# Editing an antibody Fv against a HEPN domain-containing protein from Cytophagales

Target sequence: METLQINTTFDKGEEFLAVAHHALNYADQEDTAYMVCTNAKSALSNYLISFLDHYGERVYSEDPEVLLNQCRELSGNYFDLHIHELKRWQNGEIDASINLGKQVVFMAEFARELMVCELI

Starting Fv, with heavy (HC) and light (LC) chains each numbered sequentially: VH: EVQLVESGGGLVQPGGSLRLSCAASGFDISYYTMHWVRQAPGKGLEWVASINLEADTTYYADSVKGRFTISADTSKNTAYLQMNSLRAEDTAVYYCARESLDQGRAFGYWGQGTLVTVSS VL: DIQMTQSPSSLSASVGDRVTITCRASQSVFSFLAWYQQKPGKAPKLLIYSASRLESGVPSRFSGSRSGTDFTLTISSLQPEDFATYYCQQGLLYPFTFGQGTKVEIK

The two are predicted to dock like this:
């Protein structure tokens, strides 16, 4: 039953972002970096999907790079973000780190705030 | 250590051209948005142009569109500002700055500036 | 374009005073607001990013806050080295824009 749900993808973004923020508060643990990165990436993807959905665009992937490129085609001024380190982590070239986690949290927060701005 | 060093400023007549350089070290300009910000004598800061090589995007202030071109040479790790059709109001110290990846699009690093004087 | 209106344009204060500088955005910029310090003949230096977060190496007497579209930079106890001009900058949308600056003079 989804008739009372509004923008379930945006709500998933909120849930993942909250977990990422919580994990940042416990940055003294080894597993914390992985939890921040994983949840922030999921938040970012869900916010970008929500943005595309708002404009009636088809979503072909959950990969942040693909989603971001689609968003840039609609609104390039907004989605001028740097994903090089995220890509390297996804490809297994580097390990999760708190610094990478902070970069991805920033990207998710940025996408969230643009999504809120565009909906209002 | 992150460093930005501007060069190429000087005295030029109205209608003339100059090319400014921003030599970067301590990071790869391919993965950070680079900005030019200018300051007329005794005046405030004015953002001029930005380049994001990863997204292949450039942006310009309205006051310089069509006259200025931002570019970069990754093999030299250097950003450029080509300034054509210069006017008296373009007289300023020109700074290059690097945007941080996780600081809300703030400019965490600045060069020392190079003076451009446009005078008959 | 987002205009950043900064006040006051200048102020004079004594060492030890609490100083507040305000910046108003013409529309919401959320927390994409930075504060810079600039001393004569020098490049600007980042003090505060994301509206309220202190840049590394910046003394804790500096703080930033946000209320809607109003942003405040506070120096809790002014020091002689704080003589400078201060600028706010929004980083949400191009063109990025700065406030006109606030010159702080030590009496």
């Amino acid at each position: 039953m989804e008739t009372l749900q509004i923008n379930t993808t945006f709500d998933k973004g909120e849930e993942f972002l909250a977990v990422a923020h919580h994990a940042l508060n416990y940055a003294d643990q080894e597993d914390t970096a992985y939890m921040v990165c994983t949840n922030a990436k999921s938040a970012l993807s869900n916010y970008l999907i929500s943005f595309l959905d708002h404009y009636g665009e088809r979503v072909y992937s959950e990969d942040p790079e693909v989603l971001l490129n689609q968003c840039r085609e609609l609104s390039g001024n907004y989605f001028d973000l740097h994903i090089h380190e995220l890509k390297r982590w996804q490809n297994g070239e580097i390990d999760a780190s708190i610094n990478l986690g902070k970069q991805v949290v920033f990207m998710a927060e940025f996408a969230r705030e643009l999504m809120v701005c565009e909906l209002i | 250590e992150v460093q930005l060093v501007e060069s190429g400023g000087g005295l030029v007549q109205p209608g003339g051209s100059l090319r400014l350089s921003c030599a970067a070290s301590g990071f790869d300009i391919s993965y950070y948005t680079m900005h030019w910000v200018r300051q007329a004598p005794g005046k405030g800061l004015e953002w001029v142009a930005s380049i994001n090589l990863e997204a292949d995007t450039t942006y310009y202030a309205d006051s310089v569109k069509g006259r200025f071109t931002i570019s970069a040479d990754t093999s030299k790790n250097t950003a450029y500002l080509q300034m054509n059709s210069l006017r008296a109001e373009d007289t300023a110290v020109y700074y290059c700055a690097r945007e941080s990846l996780d600081q809300g699009r703030a400019f965490g690093y600045w060069g020392q500036g190079t003076l451009v004087t446009v005078s008959s | 374009d987002i205009q950043m209106t900064q006040s006051p344009s200048s102020l004079s204060a004594s060492v030890g005073d609490r100083v507040t500088i305000t910046c108003r955005a013409s529309q919401s910029v959320f927390s994409f607001l930075a504060w810079y310090q600039q001393k004569p003949g020098k490049a600007p230096k980042l003090l505060i990013y994301s509206a309220s977060r202190l840049e590394s190496g910046v003394p804790s007497r500096f703080s930033g806050s946000r209320s809607g579209t109003d942003f405040t930079l506070t120096i809790s106890s002014l020091q002689p080295e704080d003589f400078a001009t201060y600028y706010c900058q929004q980083g949400l949308l191009y063109p990025f824009t700065f406030g006109q600056g606030t010159k702080v003079e030590i009496k």

All structures and binding effects described here are computed estimates that would have to be confirmed by experiment.

## Trial 1

HC Q103A in CDR-H3 and LC V29I in CDR-L1 were together predicted to diminish binding relative to the starting design. Neither position contacted the target steadily, before or after. Elsewhere, LC Arg53 gained a salt bridge with target Glu109, but HC Arg105 lost its bridge with target Asp80, and HC Tyr59 lost a hydrogen bond to the target's Asn77 backbone. The effect was presumably indirect, and the starting design remained the incumbent.

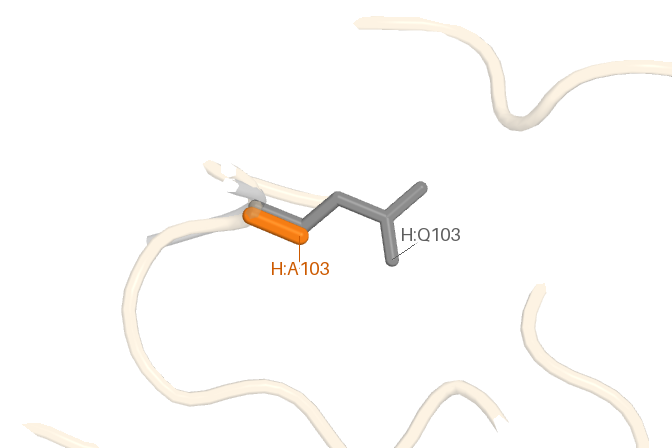
HC Q103A, with the old side chain gray and the new one orange; target residues, blue in close-ups, are too distant to be drawn. Each close-up shows one of several predicted models, with close polar atoms joined by dashes; the discussion ignores those that don't recur across predictions.

## Trial 2

Combining HC N52D, Y59F and D102G with LC L93F was predicted to diminish binding sharply. The variant had no reliable placement on the target and was dropped. In CDR-H2, HC Asn52 had hydrogen-bonded to target Asp80, and HC Tyr59 to the backbone of target Gly76 and Asn77. Aspartate could repel Asp80, while phenylalanine lacks tyrosine's hydroxyl. HC Asp102 had rested against target Lys102, and LC Leu93 against target Tyr78, so any of the edits could have contributed.

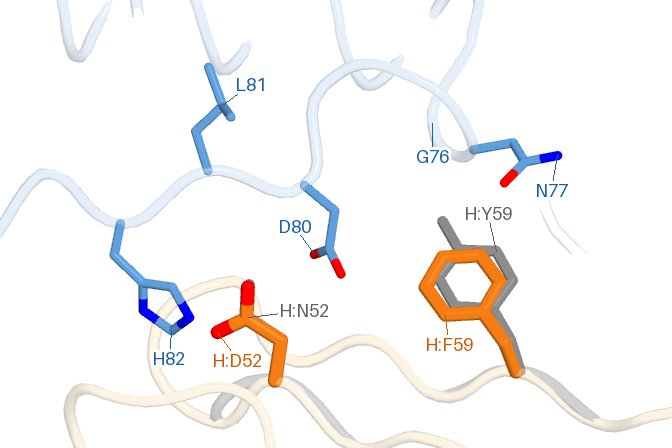
HC N52D and Y59F, overlaid on the incumbent's pose, beside target Gly76, Asn77, Asp80 and His82.

## Trial 3

With HC E54Q and LC F30Y, predicted binding fell steeply. HC Glu54, in CDR-H2, had hydrogen-bonded to target His82 and to the backbone of Ile83 and His84. A carboxylate is well suited to accepting bonds from backbone NH groups, and neutral glutamine may have been a poor substitute. However, LC Phe30 had packed against target Glu113 and Cys117, and without a trustworthy model the edits could not be separated. Neither was kept.

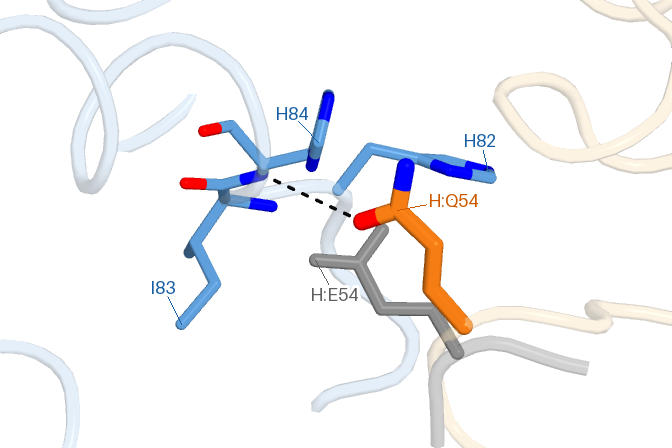
HC E54Q beside target His82, Ile83 and His84.

## Trial 4

HC N52D paired with Y59N was predicted to diminish binding greatly. Again no dependable pose emerged, and the incumbent stood. As in Trial 2, an acid replaced a hydrogen-bonding partner of target Asp80. Asparagine at HC 59 was also probably too short to reach the target backbone as tyrosine had.

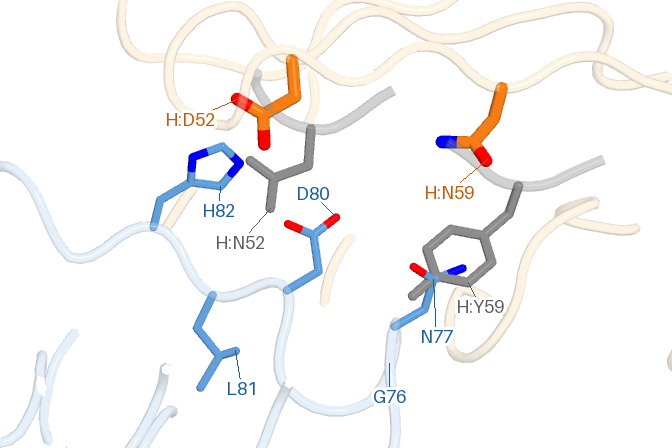
HC N52D and Y59N near target Gly76, Asn77, Asp80 and His82.

## Trial 5

The set of HC D102E and LC V29I, G91T and L93S was predicted to boost binding. In CDR-H3, HC Asp102 had lain against target Lys102; the longer glutamate instead packed against Asn99 and Gln103 and hydrogen-bonded to the latter. Neighboring HC Leu101 gained hydrophobic contact with target Phe106 and Met107, although the salt bridge from HC Arg105 to target Asp80 disappeared.

LC Ile29 and Thr91 made no stable contacts, and Ser93 gave up leucine's packing against target Tyr78. A better fit of CDR-H3 against the helix is a plausible explanation, but no edit was isolated. The whole set entered the new incumbent.

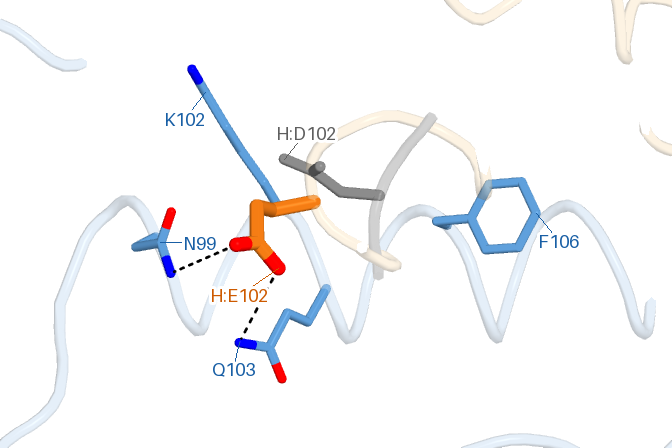
HC D102E with target Asn99, Lys102, Gln103 and Phe106.

## Trial 6

The framework edit LC Y49K was predicted to diminish binding. Neither tyrosine nor lysine engaged the target consistently, but HC Glu102 lost its hydrogen bond to target Gln103. A positive charge near target Lys102, or loss of the ring's support for nearby loops, might have been responsible. Tyrosine was retained.

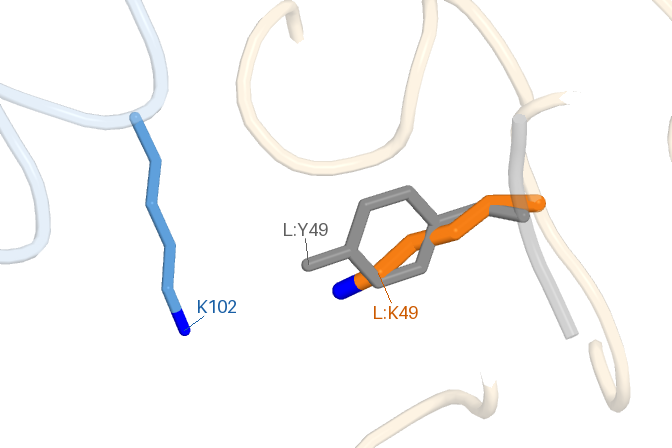
LC Y49K near target Lys102.

## Trial 7

A boost in binding was predicted for LC F30S. The phenylalanine in CDR-L1 had packed against target Glu113, whereas serine hydrogen-bonded to it. A small hydroxyl probably suited this charged helix residue better than a nonpolar ring did. Farther away, HC Tyr31 gained a hydrogen bond to target His84, while HC Glu102 lost its bond to target Gln103. This variant became the incumbent.

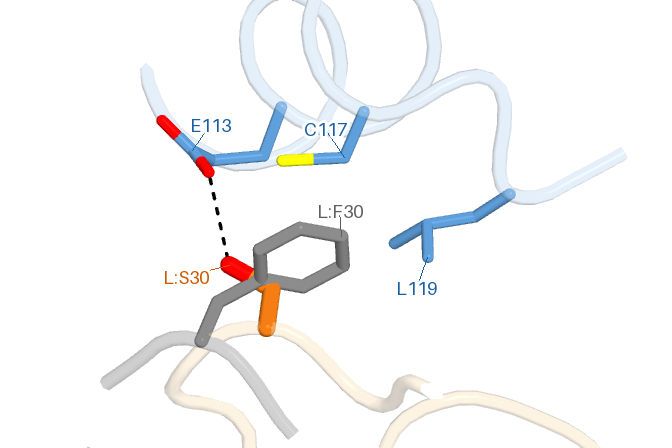
LC F30S with target Glu113, Cys117 and Leu119.

## Trial 8

HC E54K, A55V and L101V, made together with LC S30V, were predicted to diminish binding severely. The variant could not be positioned with confidence and was discarded. Lysine reversed the charge at HC 54, which had bonded to the target's His82–His84 segment. Valine added bulk where HC Ala55 met target Arg72, shortened HC Leu101, and removed the LC Ser30 hydroxyl that had bonded to target Glu113. Each was a possible cause.

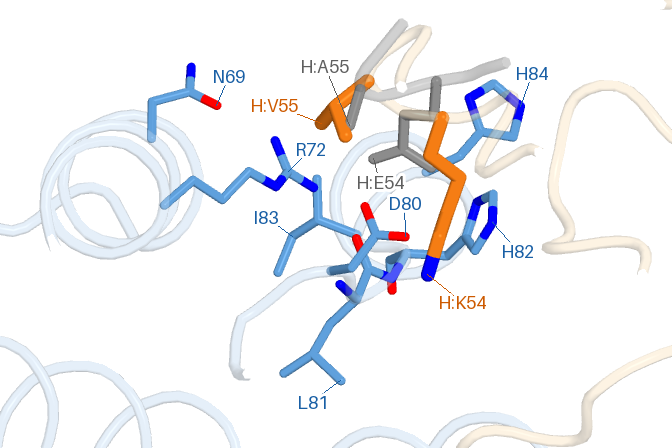
HC E54K and A55V, overlaid on the incumbent's pose, near target Arg72, His82, Ile83 and His84.

## Trial 9

For HC S30T with L101N, the prediction was diminished binding. Position 30, in CDR-H1, only grazed target His82 as either residue. HC Leu101 had packed against target His82, Gln103, Phe106 and Met107. Asparagine kept the Phe106 contact and bonded to the His82 backbone, but gave up the remaining packing. This partly hydrophobic patch seemed to prefer a nonpolar side chain, and the incumbent was unchanged.

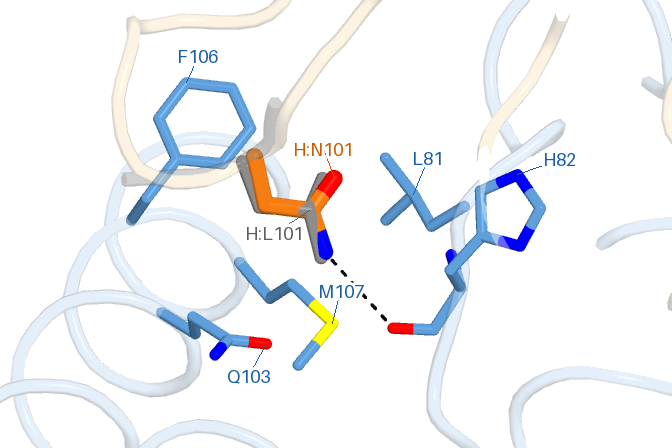
HC L101N among target Leu81, His82, Gln103, Phe106 and Met107.

## Trial 10

On its own, HC Y59I was predicted to diminish binding substantially. Tyrosine had hydrogen-bonded to the target's Gly76 backbone and packed against Asn77 and Asp80; isoleucine only brushed Gly76 and Asn77. HC Arg105 regained its salt bridge with target Asp80 but lost contacts with the Tyr78 backbone and Leu81. This target loop apparently needed tyrosine's reach and hydroxyl, consistent with Trials 2 and 4. The edit was rejected.

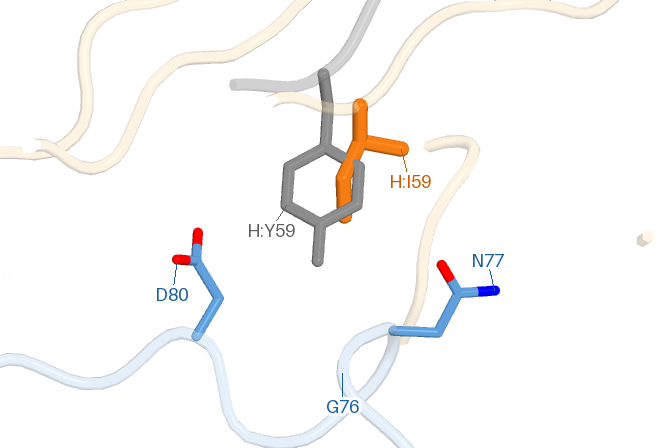
HC Y59I facing target Gly76, Asn77 and Asp80.

## Trial 11

LC F32L and L92P left predicted binding essentially unchanged. In CDR-L1, Leu32 preserved phenylalanine's contacts with target Phe110 and Glu113 but not Phe106. In CDR-L3, Pro92 still met target Tyr78, and traded Phe110 and Leu119 for Cys117. HC Leu101 gained packing against target Leu81 and Phe110, perhaps compensating. This surface seemed to tolerate other nonpolar shapes, but the incumbent stayed.

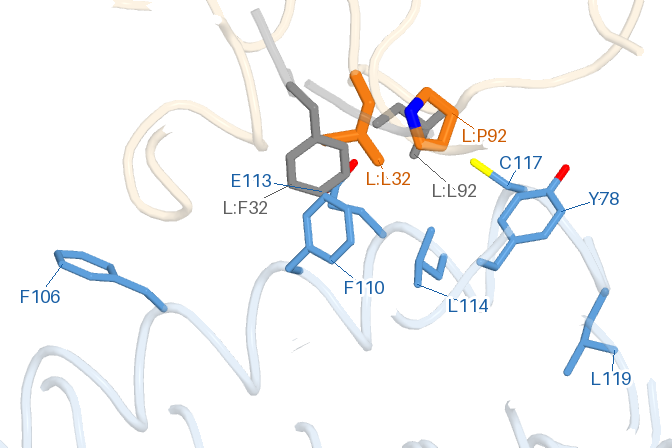
LC L92P and F32L against target Tyr78, Phe106, Phe110, Glu113, Cys117 and Leu119.

## Trial 12

Introducing HC R105H and LC S50T brought a large predicted loss of binding. HC Arg105, in CDR-H3, had hydrogen-bonded to the backbone of target Tyr78 and Asp80 and packed against Leu81 and Phe106. Histidine kept the Asp80 bond and Phe106 contact and added packing against Asp80 and Phe110, but lost Tyr78 and Leu81. The CDR-L2 edit removed only a marginal contact with target Phe106. Losing arginine's length and positive charge near Asp80 was the likelier cause, and both edits were set aside.

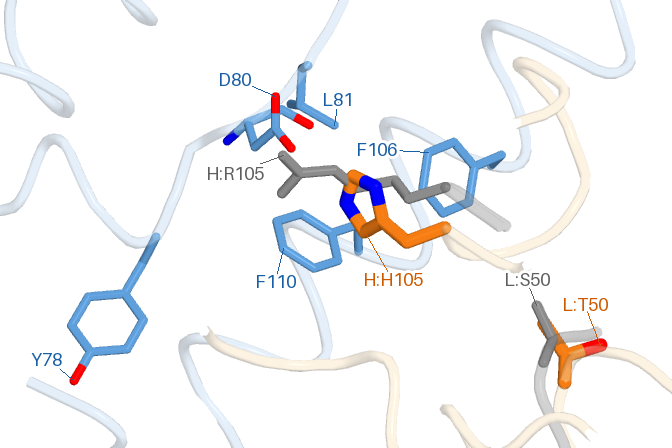
HC R105H and LC S50T with target Tyr78, Asp80, Leu81, Phe106 and Phe110.

## Trial 13

HC S30T and Y31T, both in CDR-H1, were predicted to have little effect on binding. Thr31 lost tyrosine's hydrogen bond to target His84, yet still packed against it and bonded to target His82 through its own backbone. The tyrosine hydroxyl therefore looked dispensable. The tolerance of S30T here also pointed to L101N as the cause in Trial 9. The incumbent was retained.

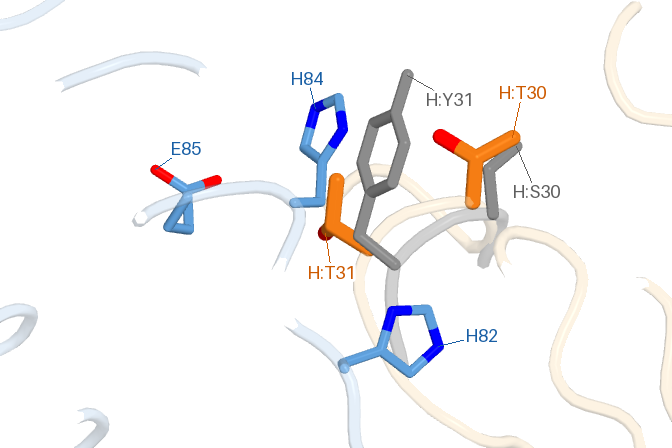
HC Y31T and S30T beside target His82, His84 and Glu85.

## Trial 14

The reversions HC E102D and LC I29V, S30F and S93L were predicted to diminish binding markedly. HC Asp102 scarcely reached target Asn99 and Gln103, against which glutamate had packed, and LC Val29 lost a faint contact with target Leu119. LC Phe30 exchanged the hydrogen bond to target Glu113 for packing against Glu113, Leu114 and Cys117, while LC Leu93 added contact with target Asn77. Extra packing evidently did not offset the losses, in agreement with Trials 5 and 7. The reversions were not adopted.

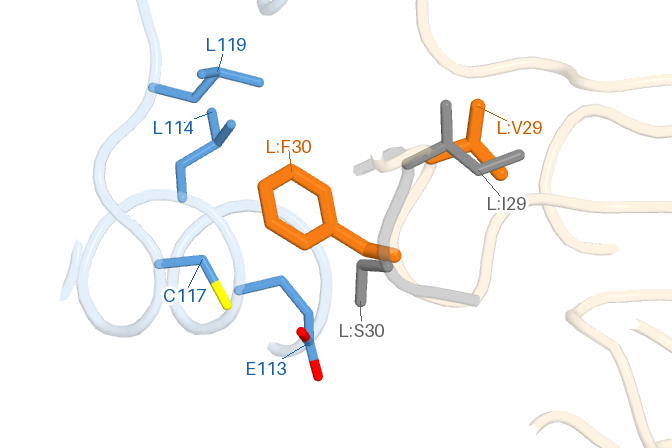
LC S30F and I29V near target Glu113, Leu114, Cys117 and Leu119.

## Trial 15

Together, HC E99D in CDR-H3 and LC F96W in CDR-L3 were predicted to boost binding. HC Glu99 had made only slight contact with target Asp80. The shorter aspartate hydrogen-bonded to target His82, although it lay close to the like-charged Asp80. HC Thr33 gained a bond to target Asp80 while losing its backbone bond to His82, and HC Arg105 gained packing against target Phe110. The new bonds may have outweighed the repulsion. LC 96 had no persistent target contact as either residue, though an indirect contribution remained possible. Both edits were carried forward.

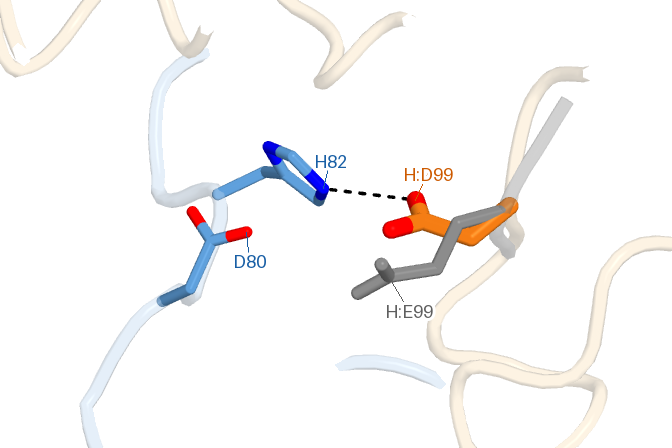
HC E99D with target Asp80 and His82.

## The final design

The Trial 15 variant was the best overall, with a confidently modelled interface and far better predicted binding than the start. It carried HC E99D and D102E, and LC V29I, F30S, G91T, L93S and F96W.

Final sequence: VH: EVQLVESGGGLVQPGGSLRLSCAASGFDISYYTMHWVRQAPGKGLEWVASINLEADTTYYADSVKGRFTISADTSKNTAYLQMNSLRAEDTAVYYCARDSLEQGRAFGYWGQGTLVTVSS VL: DIQMTQSPSSLSASVGDRVTITCRASQSISSFLAWYQQKPGKAPKLLIYSASRLESGVPSRFSGSRSGTDFTLTISSLQPEDFATYYCQQTLSYPWTFGQGTKVEIK

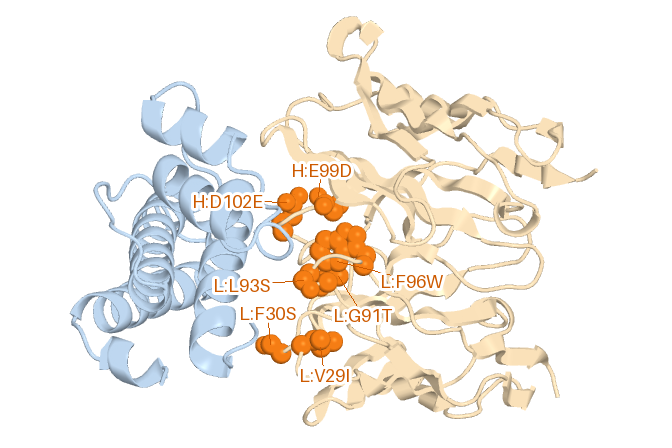
The final complex, with the target pale blue, the binder pale orange and the side chains that differ from the start as orange spheres.

## What the predictions favor

Along the target's Gly76–His84 stretch, the predictions favor polar partners with the right reach: HC Tyr59 for the Gly76 backbone, HC Asn52 and Thr33 for Asp80, HC Arg105 for the Tyr78 and Asp80 backbone, and HC Asp99 and Glu54 around His82–His84. On the target's helical face, they favor nonpolar packing against Phe106, Met107 and Phe110, supplied by HC Leu101 and LC Phe32 and Leu92. Beside that patch, they favor HC Glu102 at target Asn99 and Gln103, and a small hydroxyl, LC Ser30, at target Glu113.

Single edits argue against isoleucine at HC 59, lysine at LC 49 and phenylalanine at LC 30. Combined edits suggest, less firmly, avoiding an acid at HC 52, loss of the acid at HC 54, a shorter or polar residue at HC 101, and histidine at HC 105.